# Varying an antibody interface with the sigma factor SigM

The starting design is an antibody Fv modelled against the RNA polymerase sigma factor SigM from Pseudonocardia.

Target sequence: MTTVDRPPRPAAPDLDEVFRRYADRLWSVALRMLGDPGEAEDAVQEAFLAALRSPGFRGDAAAGTWLHRILVNGCVDRIRAAGRRRGHTRSTTPAVASDPAGRLVTRLAVDEALARLPADQRAAVVLVDGLGYSVAETAAIVGVPPGTIKSRCARGRRRLAGFLGHLREDDR

Starting design: VH: QVQLVQSGAEVKKPGASVKVSCKASGYTFTDYALHWVRQAPGQGLEWMGRINPYNDITKYAPRLQDRVTMTRDTSTSTVYMELSSLRSEDTAVYYCARIHHFSFDYWGQGTTVTVSS VL: DVVMTQSPLSLPVTLGQPASISCKSSQSDGIYGVNNDVNWFQQRPGQSPRRLIYEVSNRASGVPDRFSGSGSGTDFTLKISRVEAEDVGVYYCMQMDGYQATFGQGTRLEIK

A model of the two together, with the target as the first chain:
Amino acid sequence: MTTVDRPPRPAAPDLDEVFRRYADRLWSVALRMLGDPGEAEDAVQEAFLAALRSPGFRGDAAAGTWLHRILVNGCVDRIRAAGRRRGHTRSTTPAVASDPAGRLVTRLAVDEALARLPADQRAAVVLVDGLGYSVAETAAIVGVPPGTIKSRCARGRRRLAGFLGHLREDDR
Amino acid sequence: QVQLVQSGAEVKKPGASVKVSCKASGYTFTDYALHWVRQAPGQGLEWMGRINPYNDITKYAPRLQDRVTMTRDTSTSTVYMELSSLRSEDTAVYYCARIHHFSFDYWGQGTTVTVSS
Amino acid sequence: DVVMTQSPLSLPVTLGQPASISCKSSQSDGIYGVNNDVNWFQQRPGQSPRRLIYEVSNRASGVPDRFSGSGSGTDFTLKISRVEAEDVGVYYCMQMDGYQATFGQGTRLEIK
Repeated sequence: MTTVDRPPRPAAPDLDEVFRRYADRLWSVALRMLGDPGEAEDAVQEAFLAALRSPGFRGDAAAGTWLHRILVNGCVDRIRAAGRRRGHTRSTTPAVASDPAGRLVTRLAVDEALARLPADQRAAVVLVDGLGYSVAETAAIVGVPPGTIKSRCARGRRRLAGFLGHLREDDR
Repeated sequence: QVQLVQSGAEVKKPGASVKVSCKASGYTFTDYALHWVRQAPGQGLEWMGRINPYNDITKYAPRLQDRVTMTRDTSTSTVYMELSSLRSEDTAVYYCARIHHFSFDYWGQGTTVTVSS
Repeated sequence: DVVMTQSPLSLPVTLGQPASISCKSSQSDGIYGVNNDVNWFQQRPGQSPRRLIYEVSNRASGVPDRFSGSGSGTDFTLKISRVEAEDVGVYYCMQMDGYQATFGQGTRLEIK
């Protein structure tokens, strides 16, 4: 017989509206955190699936802030999992991108420089300097001491300055 | 010993501004965000915003975003909250509080701001 | 934004008896380990708020063991096993939602 015994989920239009409203913002955060468009897309999808399975999800105005927190935690978990898979080997980087991007240094150069950081430095810089979490909050999210977050930020910022300074000289 | 010591009580007229200070001691000032929470007489607690003293990034409650400004001075380990265009409903006790493990582990003593015509 | 709903708002209790305060969040925080956002504060008459419980169930330093927190999903509870005269005040639950703190309305605990 029919399956009418199940309580209905929030209406599908409410879910589609939430997705349209927040997806681009969430993808921007995930891309900055993970440095890979495919990983970022997967993290956003997992965040929405987690929200849908939540007993408290109603698709209202609070959904955006709640989805942000789910996404940030999911990105950190993915970074930790990727680190465990690699063990202690350093990541291989893709071949250096071709040079025509030198003329478009501003936003693309910053995003490219972030993607070239080691994942732990990228996460620290994005959480602290991009998203505005405190050092102590970032330490709690990532599961390391505050001093480790400060050193990762310092190293990440130095690498970013080097990347961006080099591009500026080439752009003369 | 962690301490948050706030500036003294203020009496203001509608339309004025008030600036409340919160001096932190006993910990690494730049490691922890400081939040501001206010309490109107006989009312509950209302979150106003926060500042990350490490990089000066602020976040404000949407209802107050146009009137509140938070700043810090790392040389004195002090955070400031300024509220402009004061109204009588801004009469409240204003608290600063330190965030740790996503909770407020230390609170200032409170600063009473009275807005009267 | 998250809404935290407390009940009861007024709680008269006889000395030595237990008390229980409920807090419901409009948002589940248990899926990605955000249960650590739910907190309880006590505000005695004329004083600043003081932290009692953080991360749902952890007692803050110096808080008597008659206070306990529990809950999951959207439902959270503060319990006082035996109310003492010094427990008079207003109790607030709070949840962090990103950077924003959202407080319940408060529960006024009084001795009958």

Numbering runs sequentially along each chain, without an antibody scheme. All structures and binding changes here come from computation, not experiment.

The heavy chain makes most of the contacts. Its Asp31 and Arg50 form salt bridges with target Lys150 and Glu137, respectively, and its Tyr54 lies against target Val128, Val135 and Arg157. Heavy-chain Arg50 and Asn52 and light-chain Tyr99 hydrogen-bond to the target backbone from Leu131 to Tyr133.

## Round 1

Heavy-chain aspartate 31 to glutamine and asparagine 52 to tyrosine make predicted binding far weaker. No reliable pose emerges, but glutamine lacks the charge that pairs with target Lys150, and tyrosine may be too bulky where asparagine bonds to target Tyr133.

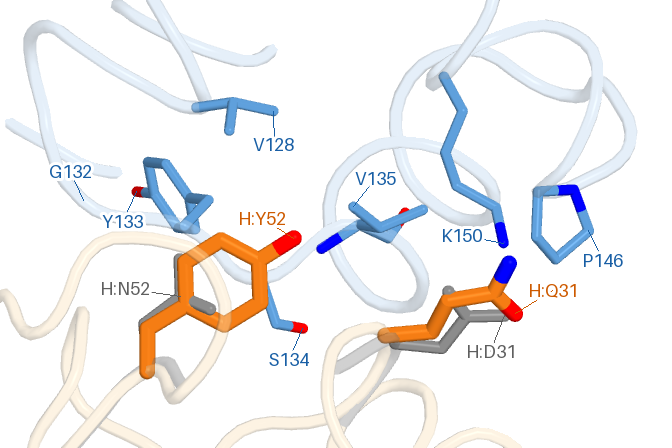
Heavy-chain aspartate 31 to glutamine and asparagine 52 to tyrosine, overlaid on the earlier pose near target Tyr133 and Lys150, with old side chains gray, new ones orange and target residues blue. The close-ups each come from a single predicted structure, whose polar contacts are dashed; only those that persist from model to model count as bonds in the text.

## Round 2

Heavy-chain arginine 50 to lysine with light-chain isoleucine 31 to aspartate is computed to be strongly unfavorable. Lysine may fail to reach both target Glu137 and the Gly132 backbone as arginine does, although the pose is uncertain and the new aspartate could also contribute.

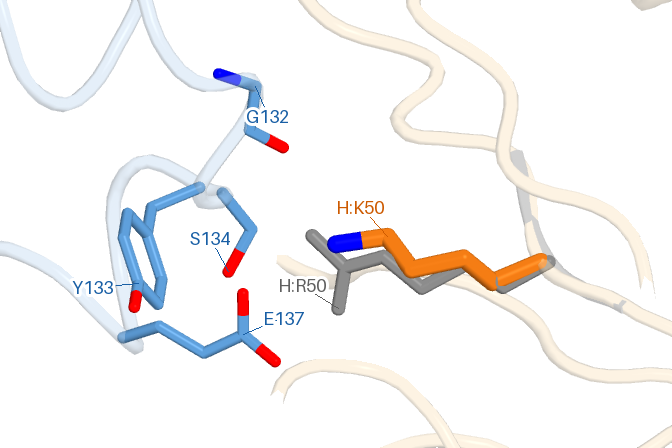
Heavy-chain arginine 50 to lysine, overlaid on the earlier pose near target Gly132 and Glu137.

## Round 3

With heavy-chain tyrosine 32 to lysine and tyrosine 54 to threonine, predicted binding is much weaker. The variant cannot be placed reliably. Removing two rings, one against target Ala136 and the other against Val128, Val135 and Arg157, plausibly costs packing.

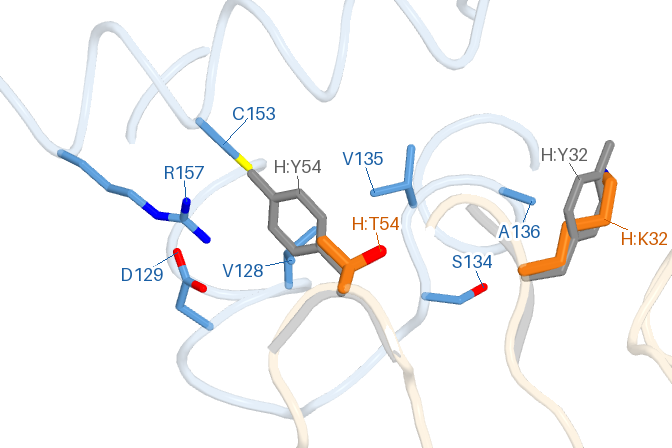
Heavy-chain tyrosine 32 to lysine and tyrosine 54 to threonine, overlaid on the earlier pose near target Ala136 and Arg157.

## Round 4

Heavy-chain tyrosine 54 to glutamine and light-chain isoleucine 31 to tyrosine leave predicted binding about the same. Glutamine only grazes the old ring's partners. Gains in the shifted pose may compensate: the new tyrosine meets target Asn73, and heavy-chain Asn52 bonds to the target Gly132 backbone.

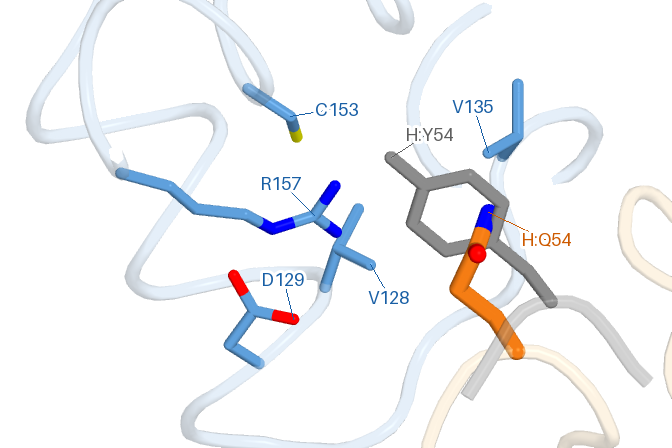
Heavy-chain tyrosine 54 to glutamine beside target Val128, Val135 and Arg157.

## Round 5

Pairing heavy-chain tyrosine 32 to methionine with light-chain isoleucine 31 to serine is computed to be unfavorable. The pose is unresolved, but of the replaced residues only the tyrosine has a steady partner, target Ala136, making its loss the likelier cause.

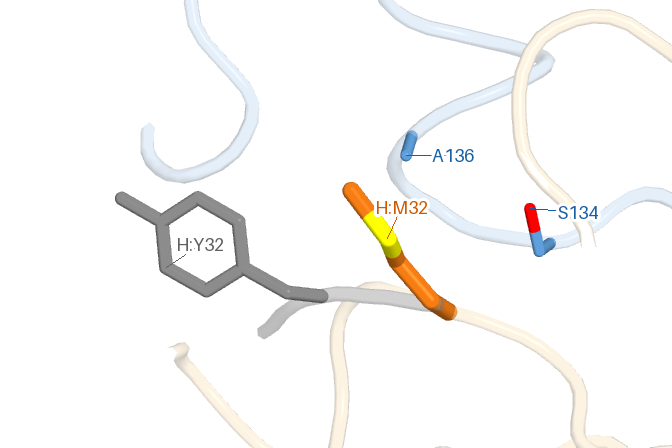
Heavy-chain tyrosine 32 to methionine beside target Ser134 and Ala136.

## Round 6

Light-chain tyrosine 32 to phenylalanine and aspartate 37 to glutamate are computed to be roughly neutral. The binder shifts, with phenylalanine against target Leu52 and Phe57 and glutamate brushing target Gly64 and Thr65. Why the added packing brings no gain is unclear.

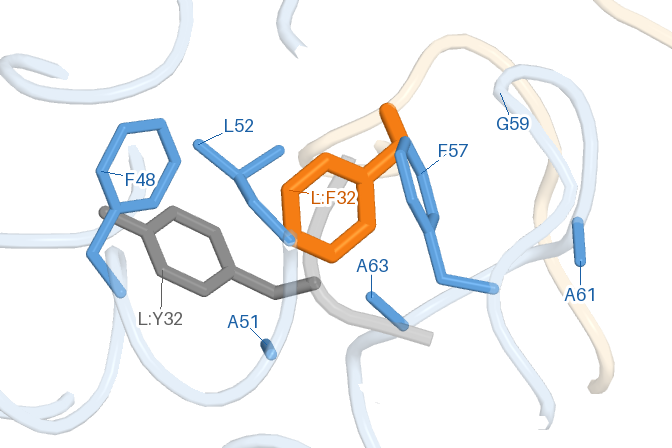
Light-chain tyrosine 32 to phenylalanine near target Leu52 and Phe57, with the old binder overlaid on the new pose.

## Round 7

After heavy-chain asparagine 52 to valine and isoleucine 57 to leucine, predicted binding is far weaker, with no dependable pose. Valine cannot reproduce asparagine's hydrogen bond to the target Tyr133 backbone, and leucine may fit less well against target Asp129 and Gly132.

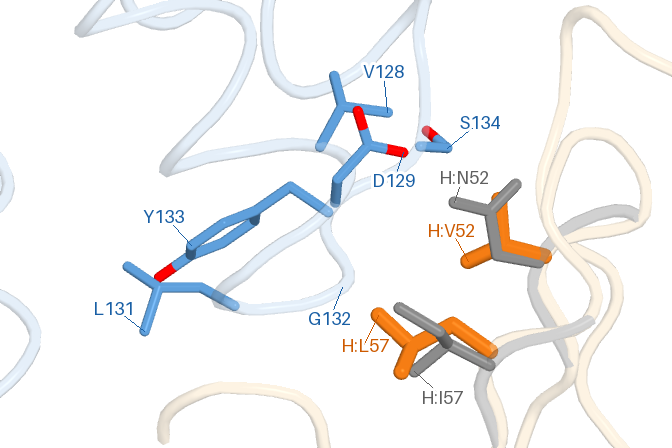
Heavy-chain asparagine 52 to valine and isoleucine 57 to leucine, overlaid on the earlier pose near target Asp129 and Tyr133.

## Round 8

Heavy-chain phenylalanine 102 to methionine plus light-chain serine 28 to leucine is computed to be very unfavorable. The ring rests on target Glu137 while the serine has no regular partner, so lost packing is a reasonable guess, though no trustworthy pose supports it.

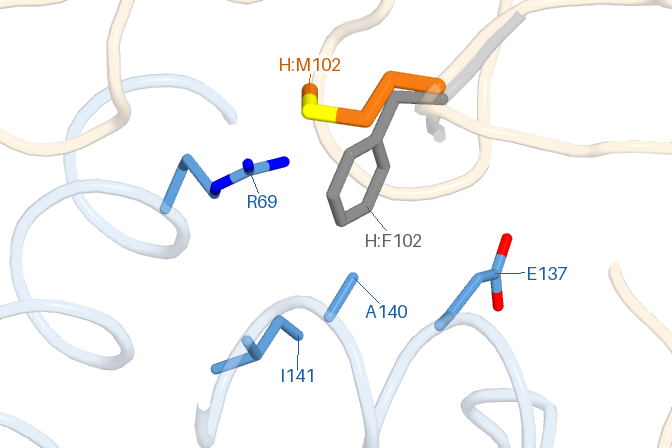
Heavy-chain phenylalanine 102 to methionine, overlaid on the earlier pose near target Glu137 and Ile141.

## Round 9

Heavy-chain aspartate 31 to methionine and isoleucine 57 to asparagine sharply weaken predicted binding. Placement is uncertain, but losing either the salt bridge to target Lys150 or the packing against target Asp129 and Gly132 could account for it. The starting design remains the current lead.

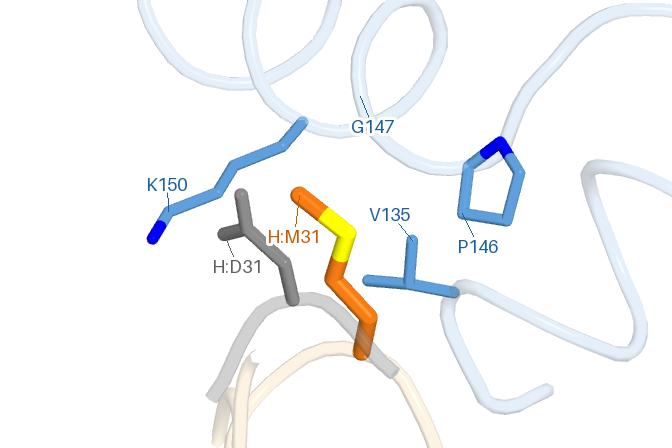
Heavy-chain aspartate 31 to methionine beside target Val135 and Lys150.

## Round 10

With light-chain glutamine 27 to leucine and tyrosine 99 to leucine, predicted binding is stronger. Light-chain position 99 gives up its hydrogen bond to the target Leu131 backbone and settles against Gly132 and Tyr133. The smaller side chain may permit the accompanying shift in pose, while light-chain position 27 still makes no lasting contact. Both substitutions carry forward.

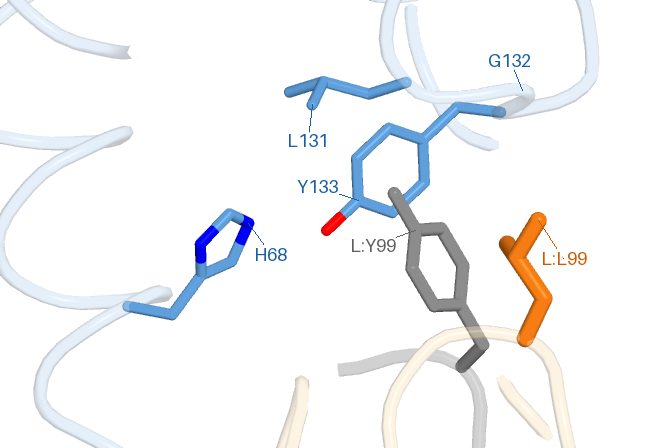
Light-chain tyrosine 99 to leucine beside target Leu131, Gly132 and Tyr133.

## Round 11

Heavy-chain alanine 33 to asparagine and histidine 101 to phenylalanine are computed to be favorable. Where alanine skims target Ser134, asparagine packs against it and bonds to the Gly132 backbone. Phenylalanine, replacing an unengaged histidine, covers target Glu137, Ala140 and Ile141.

Together these gains apparently outweigh what the repositioned binder loses, including heavy-chain Arg50's salt bridge and heavy-chain Asn52's hydrogen bond. Both substitutions join the current lead.

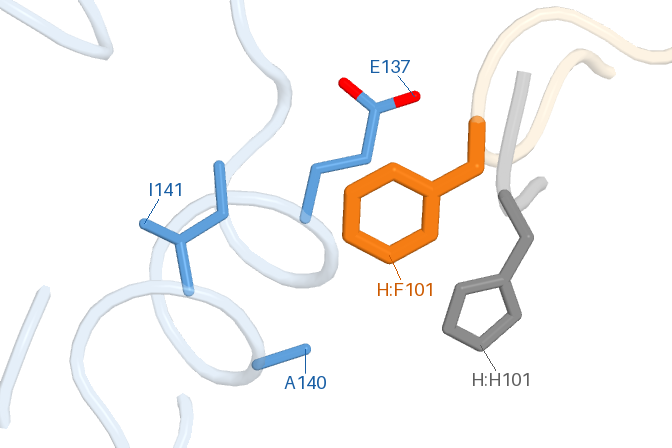
Heavy-chain histidine 101 to phenylalanine beside target Glu137, Ala140 and Ile141.

## Round 12

Heavy-chain tyrosine 32 to isoleucine and isoleucine 57 to valine make predicted binding far weaker than the current lead's. Both smaller side chains now only brush their respective partners, target Ala136 and Asp129, suggesting looser packing. Heavy-chain Arg50 also loses its bond to target Gly132.

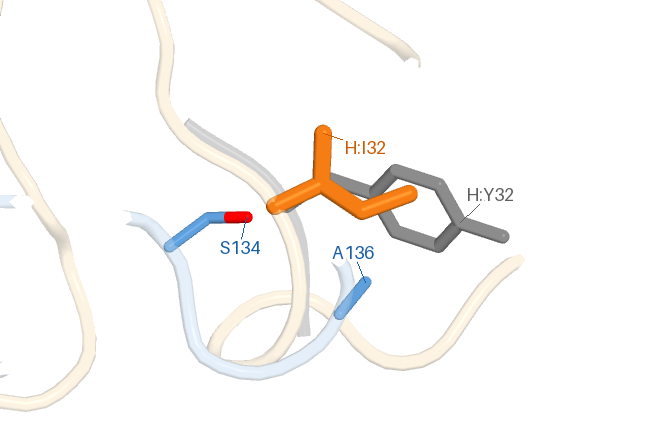
Heavy-chain tyrosine 32 to isoleucine near target Ser134 and Ala136, with the old binder overlaid on the new pose.

## Round 13

Heavy-chain tyrosine 54 to phenylalanine with light-chain glycine 33 to asparagine leaves predicted binding essentially unchanged. The ring keeps its packing but loses a hydrogen bond to the target Lys150 backbone, so the hydroxyl looks dispensable. Asparagine merely skims target Ala62 to Gly64. Neither substitution is kept.

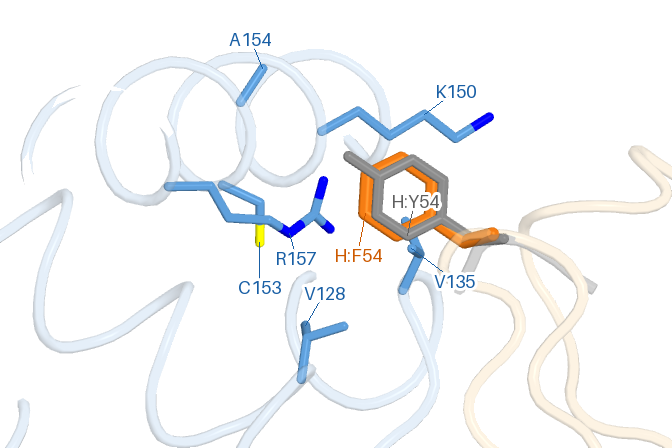
Heavy-chain tyrosine 54 to phenylalanine among target Val128, Val135, Lys150 and Arg157.

## Round 14

Combining heavy-chain aspartate 31 to phenylalanine and tyrosine 54 to leucine is computed to be strongly unfavorable. Phenylalanine retains the backbone hydrogen bonds and adds packing, but forfeits the salt bridge to target Lys150. Leucine reaches only that lysine, abandoning the rest of the tyrosine's patch. Either loss could be responsible.

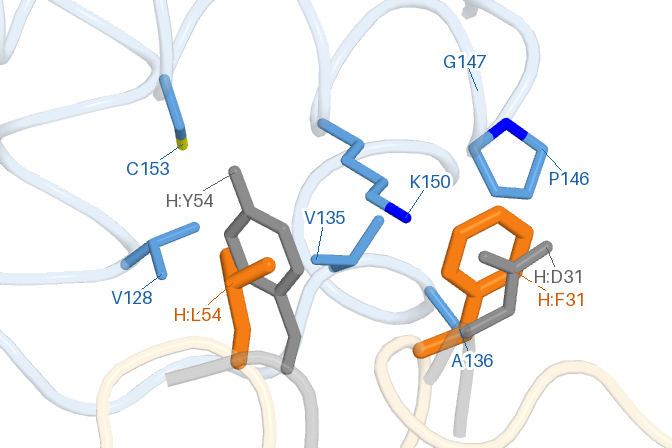
Heavy-chain aspartate 31 to phenylalanine and tyrosine 54 to leucine near target Val135, Pro146 and Lys150.

## Round 15

After heavy-chain asparagine 55 to glutamate and light-chain glycine 33 to threonine, predicted binding is weaker. Glutamate trades a hydrogen bond with target Asp129 for a salt bridge with Arg157, while threonine makes only glancing contacts. The cost may lie in the shifted pose, which pulls heavy-chain Tyr54 off target Val128 and Cys153.

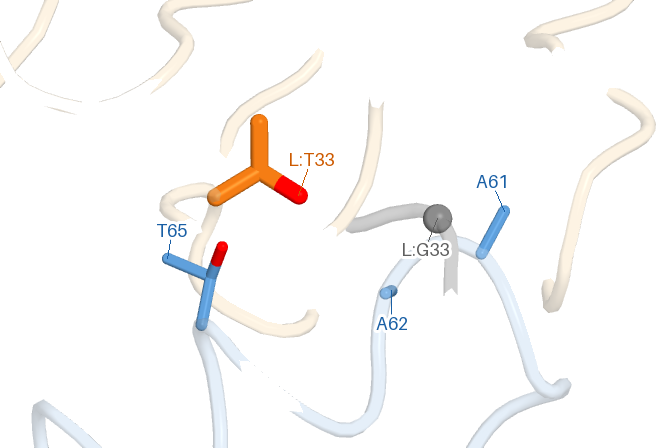
Light-chain glycine 33 to threonine near target Ala61 and Ala62, with the old binder overlaid on the new pose.

## Round 16

Heavy-chain isoleucine 99 to glutamate and light-chain glycine 98 to phenylalanine give stronger predicted binding, and both are kept. Where glycine offers no side chain, the ring spans target Arg25, Ser28, Leu131 and Tyr133. The pose adjusts, bringing heavy-chain Phe102 against target Arg25 and Tyr133 and bonding the light-chain Ile31 backbone to target Asp24.

The glutamate puts a like charge near target Glu137, which isoleucine only grazes. The ring is therefore the likelier source of the gain, though neither substitution is tested alone.

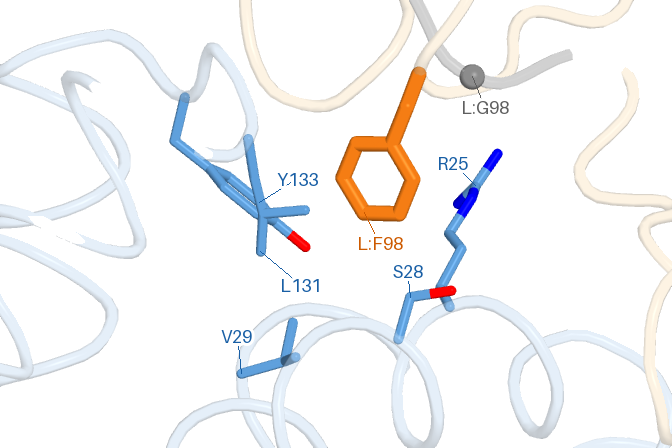
Light-chain glycine 98 to phenylalanine near target Arg25, Leu131 and Tyr133, with the old binder overlaid on the new pose.

## What SigM wants from a binder

The best design combines the substitutions of rounds 10, 11 and 16. Its predicted binding is far stronger than the starting design's, and its interface is modelled with confidence.

Final design: VH: QVQLVQSGAEVKKPGASVKVSCKASGYTFTDYNLHWVRQAPGQGLEWMGRINPYNDITKYAPRLQDRVTMTRDTSTSTVYMELSSLRSEDTAVYYCAREHFFSFDYWGQGTTVTVSS VL: DVVMTQSPLSLPVTLGQPASISCKSSLSDGIYGVNNDVNWFQQRPGQSPRRLIYEVSNRASGVPDRFSGSGSGTDFTLKISRVEAEDVGVYYCMQMDFLQATFGQGTRLEIK

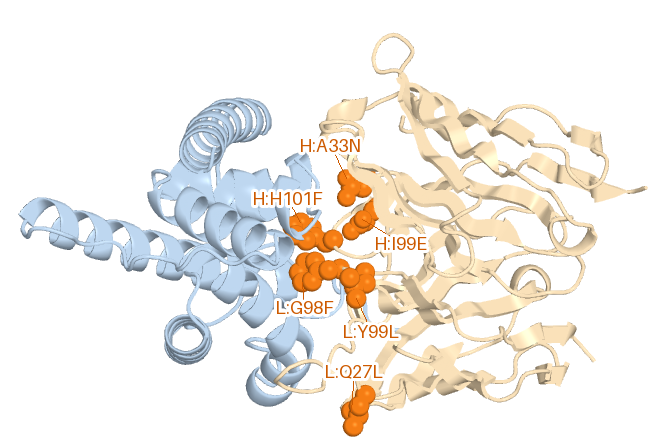
The final complex, with the target pale blue, the binder pale orange and side chains that differ from the start as orange spheres.

The predictions favor short polar side chains on the heavy chain: Asp31 pairing with target Lys150, Asn33 bonding to the target Gly132 backbone, and Asn55 to target Asp129. They also favor aromatic rings, at heavy-chain 32 against target Ala136, heavy-chain 101 over target Ala140 and Ile141, and heavy-chain 102 and light-chain 98 against target Arg25 and Tyr133. Tyrosine or phenylalanine at heavy-chain 54 covers the patch around target Val128, although glutamine is tolerated in one pairing.

On the light chain, the favored design has leucine at 99, and its first loop runs along the target helix bearing Asp24 and Arg25, with backbone hydrogen bonds to the former and a salt bridge from light-chain Asp37 to the latter.

The predictions argue against removing the charge at heavy-chain 31 or the ring at 32, and against replacing heavy-chain Arg50, Asn52 or Ile57, even conservatively in the case of the arginine and isoleucine. Because every substitution comes paired with another, these single-position preferences remain inferences.